Q: What is the target, and where does the binder sit?

A: It is subunit F of the A-type ATP synthase from Candidatus Micrarchaeum acidiphilum ARMAN-2. A 67-residue helical minibinder lies across a largely hydrophobic surface of its helices and strands. Every structure and binding effect here comes from computation, not experiment.

Q: These are the starting sequences.

Target: MEFEKIAVVGEPELVLGFKLIGIGDVFMEKDDSAVERLFSLIESKGYGLIMASESIRPHLQPASLKLIDTSLKPLVVFIPLPGENEEQESVEKLAKRVLGVDIQKLK

Binder: DDDVKELARDVLIKFANPPNPDEVEELVDEAVDVLDKLEDEDDDESKVFYYALQPIFKAFILRIAAQ

Folding the sequences together gives this model.
Amino acid sequence: MEFEKIAVVGEPELVLGFKLIGIGDVFMEKDDSAVERLFSLIESKGYGLIMASESIRPHLQPASLKLIDTSLKPLVVFIPLPGENEEQESVEKLAKRVLGVDIQKLK
Amino acid sequence: DDDVKELARDVLIKFANPPNPDEVEELVDEAVDVLDKLEDEDDDESKVFYYALQPIFKAFILRIAAQ
């Protein structure tokens, strides 16, 4: 059985939380080390999803960031730090807008 | 709470193995439900997951829409 693996790179506060829910490939790295890790994971071709702390983004060259932002496999997602939430569309609202999915919450 | 976190992991795995179009609505519903449950938890770990999973689920939704 082969399914796409999931990895996370970032600060301990982020990475350890994901390890506790069963994400096995977690990497506590920052700055240039985190960038090197991120590209190593991308180049391995073994992942469907790579989660990276938003703090890593400023260390990426613009061309590298463009490649990451357009990648569909692996899908690379930058996770914002707590307290950096500006105006954000909810998951429910986005799904309705782009997929036409109407979600009703249980209350 | 371990039940909510296990549910979150299951949703992540389902998104990582893209569903058939017929399954997309249920998967999104499960994702929204996980976020609501995490928002209701008071522990610091659940707060981290609440903020972290939102962009992840959004990225998967955009990926599905692009197909």

Each variant mutates the binder and is compared with the current lead, initially this design. Does D36E/F60H hurt binding?

A: No, predicted binding is essentially unchanged. The longer E36 in helix 2 forms a salt bridge with target K105, while H60 in helix 3 keeps phenylalanine's contacts with target L49 and L75. Neither mutation is kept.

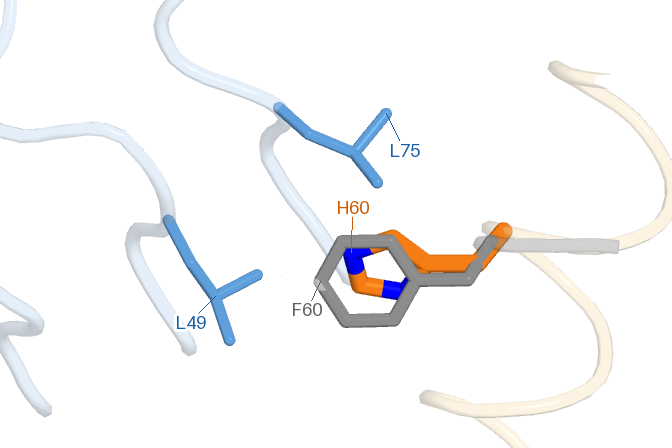
F60H beside target L49 and L75, with the old side chain gray, the new one orange and target residues blue. Each close-up shows one of several predicted models, with close polar atoms joined by dashes; the text counts only contacts that most of the models share.

Q: What is your best estimate for L12M?

A: It strengthens binding greatly, by this estimate, and becomes the current lead. In helix 1, leucine only grazed target I6 and L49, whereas methionine settles against I6. Its flexible chain may fit better, though that small change hardly explains so large a gain.

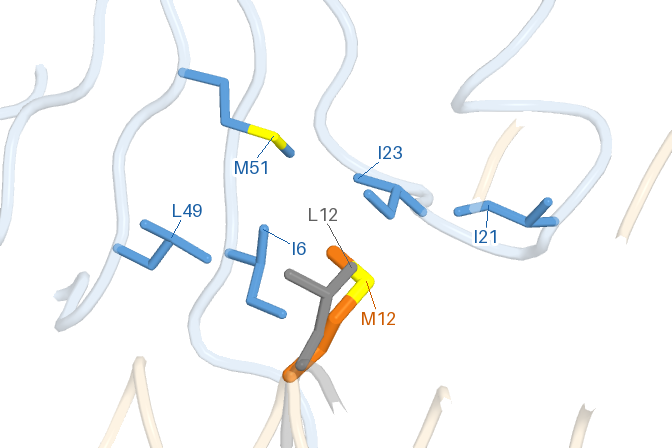
L12M with target I6, I21, I23, L49 and M51.

Q: Predict the consequence of N17A for target engagement.

A: Probably no change. This loop asparagine only brushed target K5, and alanine makes no lasting contact, so there seems little to lose. N17 stays.

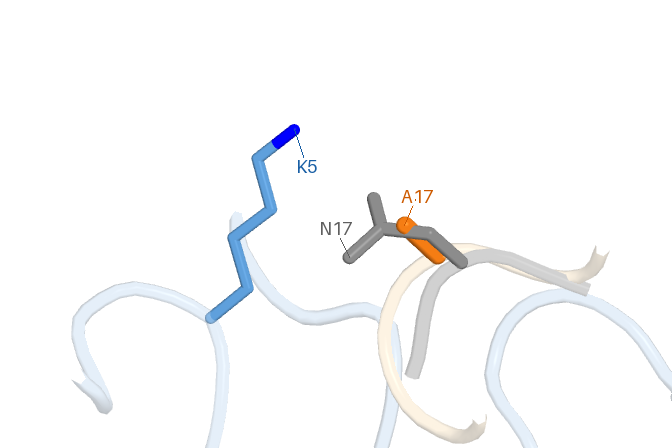
N17A near target K5.

Q: Rate A52D/K58H as positive, negative or null for affinity.

A: Most likely strongly negative, so it is dropped. In helix 3, H58 retains lysine's contacts and adds a hydrogen bond to target Q88. D52 still meets target F18, but now sets a charge against that hydrophobic ring. This could be costly, although the mutations come together and the whole binder shifts.

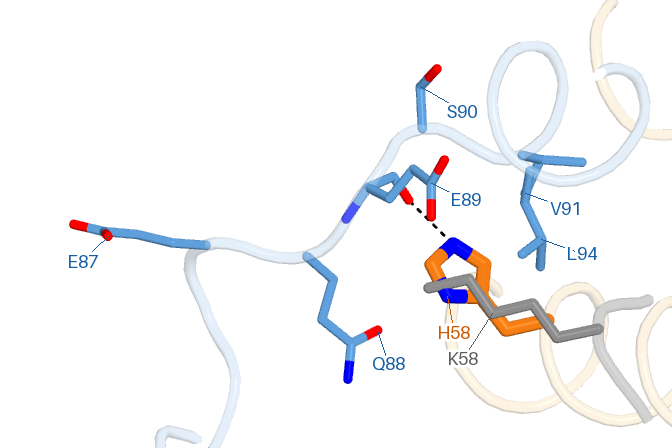
K58H with target Q88, E89, V91 and L94.

Q: Tell me what D29V/K58R does to affinity.

A: It raises predicted affinity, and both mutations enter the current lead. In helix 2, D29 scarcely reached the target, while valine finds a hydrophobic partner in target L106. R58 keeps the hydrogen bond to target E89's backbone and adds one to Q88. Histidine made that bond too, so it alone doesn't ensure a gain.

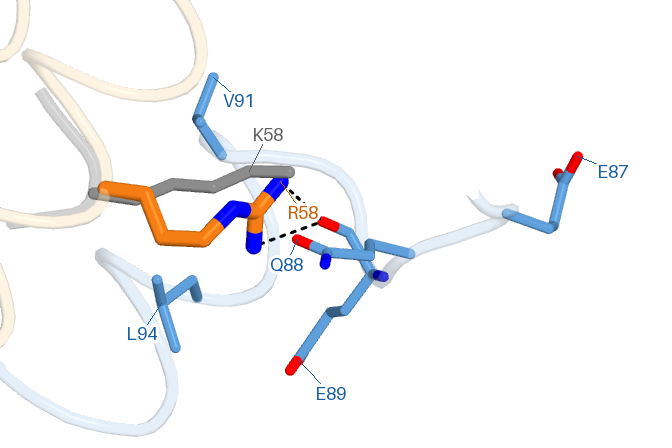
K58R with target Q88, E89, V91 and L94.

Q: Before I order A59S, does it hurt binding?

A: Yes, predicted binding suffers, so A59 stays. Both residues touch target V77 from helix 3, but serine's hydroxyl probably sits poorly against that nonpolar side chain.

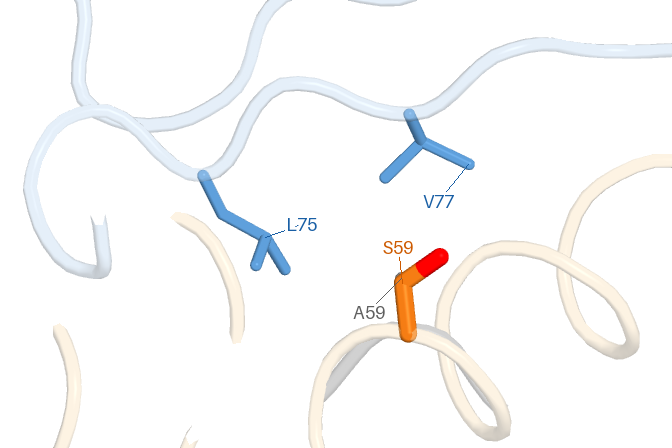
A59S beside target L75 and V77.

Q: Does F49G/R63Y hurt binding?

A: Yes, badly in the prediction, and it is discarded. Glycine nearly abandons F49's contact with target I21 and may loosen helix 3. Further along that helix, R63 made a salt bridge with target D69 and hydrogen bonds to the backbone of I68, D69, S71 and V76. Tyrosine keeps only the contact with target L75. Either loss could matter.

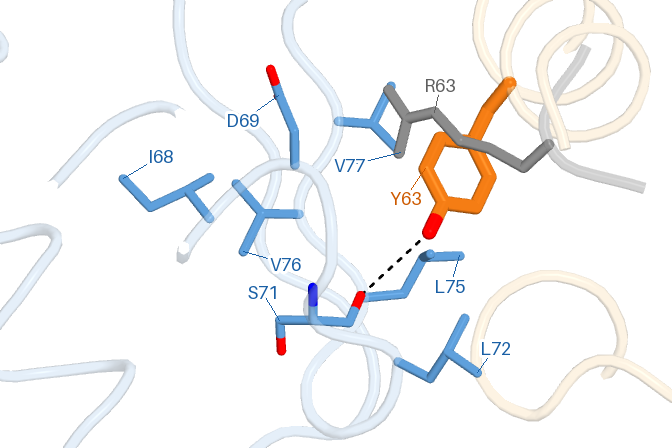
R63Y with target I68, D69, S71, L75 and V76.

Q: Would you estimate that R9F/I61M strengthens, weakens or preserves binding?

A: It weakens binding, by this estimate, and is left behind. In helix 1, position 9 trades target F3 for I23. In helix 3, M61 touches the same target residues as isoleucine: L94, A95, V98 and L99. These contacts offer no clear cause.

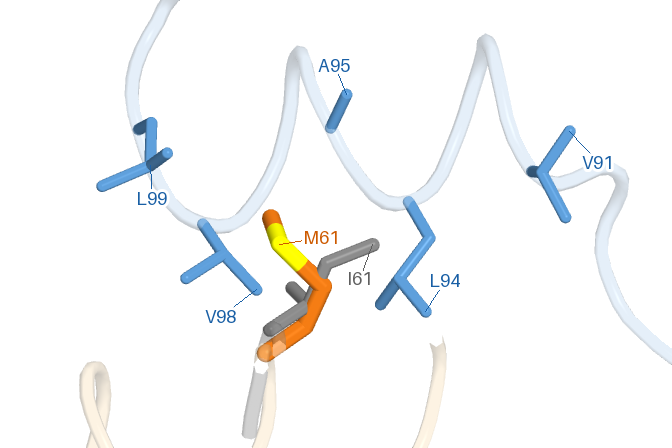
I61M among target V91, L94, A95, V98 and L99.

Q: Predict the consequence of V28L/V48I.

A: Probably stronger engagement, making this the current lead. L28 in helix 2 keeps target V101 and adds I103. I48 in helix 3 adds target L20 to G17, F18 and I21. Each gains a carbon, plausibly filling spare hydrophobic space.

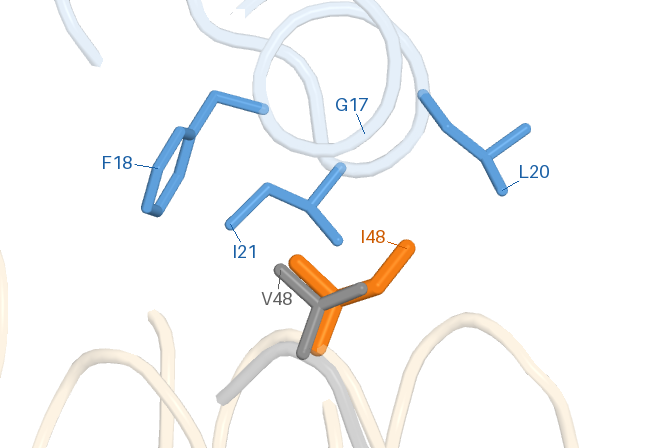
V48I against target G17, F18, L20 and I21.

Q: How would you rate A52I/A65M for affinity?

A: Null, most likely, and neither is retained. In helix 3, I52 reaches target M51 as well as F18, while M65 simply keeps alanine's contact with target V98. The extra bulk seems tolerated but unrewarded.

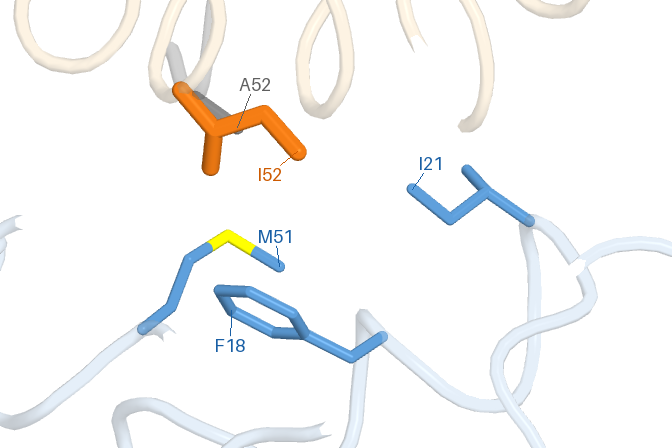
A52I near target F18, I21 and M51.

Q: Tell me what V29T/F49V does to affinity.

A: It lowers predicted affinity sharply, so the current lead stands. T29 still touches target L106, though with a more polar side chain. F49 spanned target F3 and I21, but valine reaches only I21. Both variants that shrink position 49 fare badly, suggesting that the ring matters, though each carries another mutation.

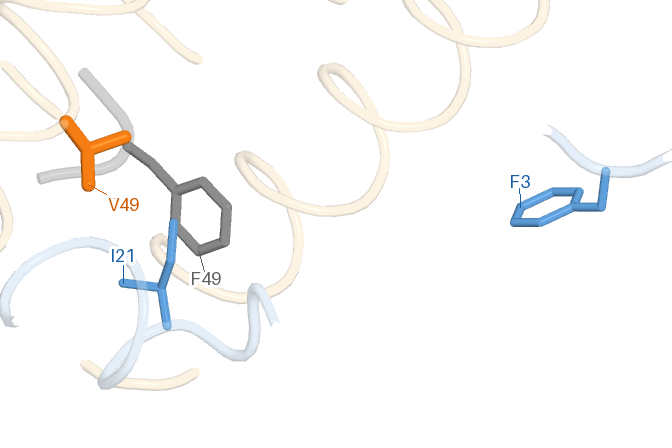
F49V with target F3 and I21.

Q: Before R9F/Y51V goes on the order sheet, does it hurt?

A: Yes, binding is predicted to suffer, and it is set aside. F9 lies against target G22, giving up arginine's contact with F3 and hydrogen bond to I21's backbone. In helix 3, Y51 rested on target I79 and P82 and hydrogen-bonded to P80's backbone. Valine is short and lacks the hydroxyl, leaving only glancing contact. Both losses may contribute.

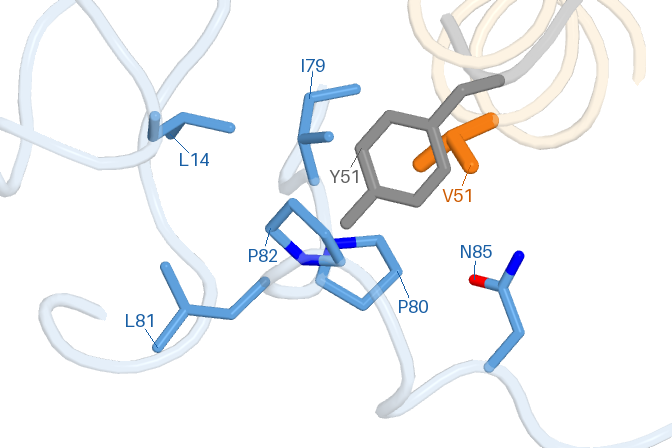
Y51V near target I79, P80 and P82.

Q: Does V32D hurt binding?

A: Yes, in the model, so V32 stays. From helix 2, valine contacts target E92 and I103. Aspartate gains a salt bridge with target K107, but puts negative charge beside acidic E92 and nonpolar I103, which probably outweighs it.

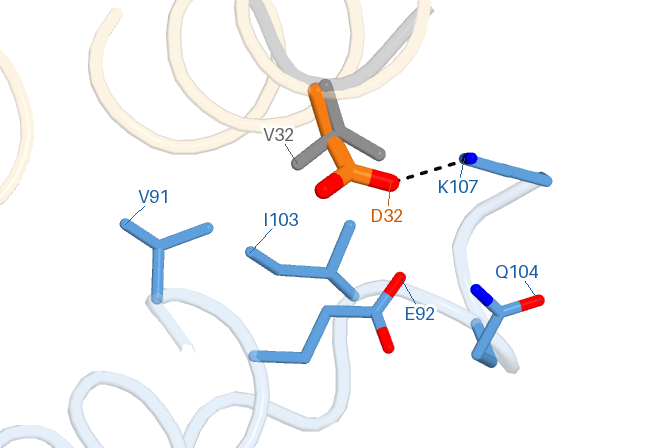
V32D with target E92, I103 and K107.

Q: What is your best estimate for R9I/E45A?

A: Much weaker binding, by this estimate, and neither is kept. I9 still touches target F3 but cannot make arginine's hydrogen bond to I21's backbone. In helix 3, E45 lay along target L20 and I21, which alanine largely vacates. Either could be responsible.

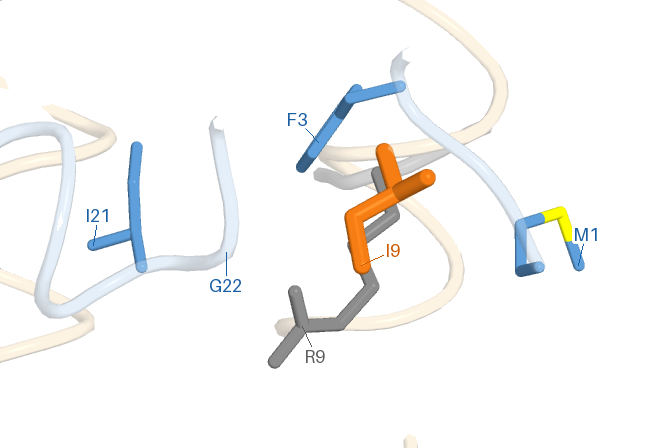
R9I near target F3, I21 and G22.

Q: Predict the consequence of I56L/R63K.

A: Probably far weaker engagement, so it is dropped. In helix 3, L56 keeps target M51 but exchanges L49 and V77 for F18 and I79. K63 preserves the backbone hydrogen bonds yet loses the salt bridge to target D69, as tyrosine did. Positive charge alone may not replace arginine's broad guanidinium group, though the altered fit at 56 could also be the cause.

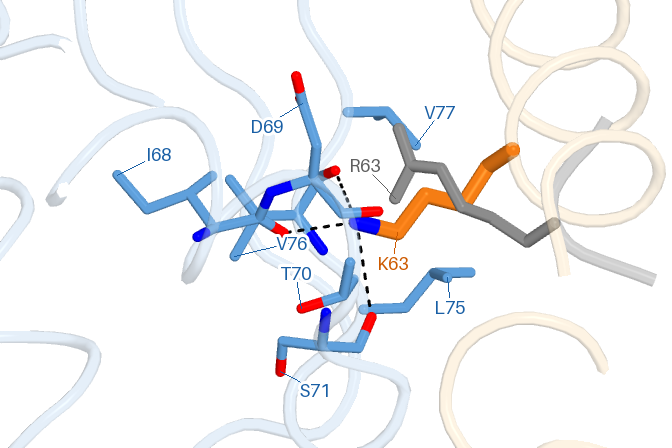
R63K with target I68, D69, T70, S71, L75 and V76.

Q: Rate D44R/P55S for affinity.

A: Positive, most likely, and both helix 3 mutations are kept. D44 only skimmed target L20, whereas arginine forms a salt bridge with target E13 and a hydrogen bond to P82's backbone. S55 exchanges proline's contact with target I79 for a hydrogen bond to F78's backbone. Removing proline may also steady the helix.

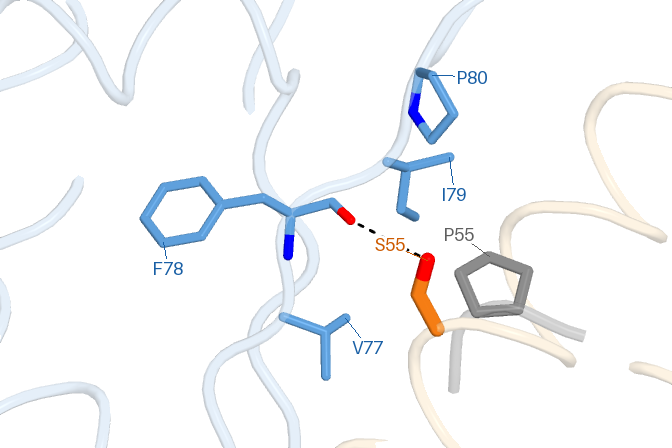
P55S beside target V77, F78, I79 and P80.

Q: Which design is best overall?

A: That last one, predicted to bind far better than the start, with a confidently modelled interface. It carries L12M, V28L, D29V, D44R, V48I, P55S and K58R.

Final binder: DDDVKELARDVMIKFANPPNPDEVEELLVEAVDVLDKLEDEDDRESKIFYYALQSIFRAFILRIAAQ

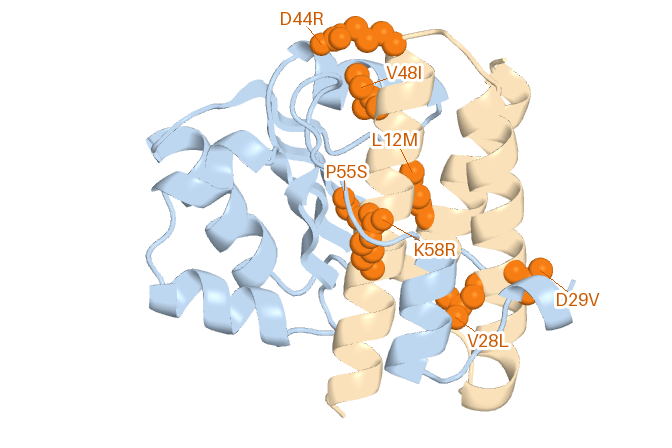
The final complex, with the target pale blue, the binder pale orange and side chains that differ from the start as orange spheres.

Q: What does this target want from a binder?

A: The predictions favor a hydrophobic core carried mainly by helix 3. Binder I48, F49 and A52 cover the region around target F18, I56 and A59 meet the strands, and F57 and I61 face the helix around target A95. Methionine at binder position 12 gives the clearest single gain, and nonpolar residues at 28, 29 and 32 suit helix 2.

Around that core, they favor polar groups with specific partners: binder R9 with target I21's backbone, R44 with E13, Y51 with the region around P80, S55 with F78's backbone, R58 with Q88 and E89, and R63 with D69 and the nearby backbone.

They argue against aspartate at 32 and serine at 59, each tested alone. On the less certain evidence of paired mutations, they also disfavor charge at 52, shrinking E45, F49 or Y51, and replacing R9 or R63.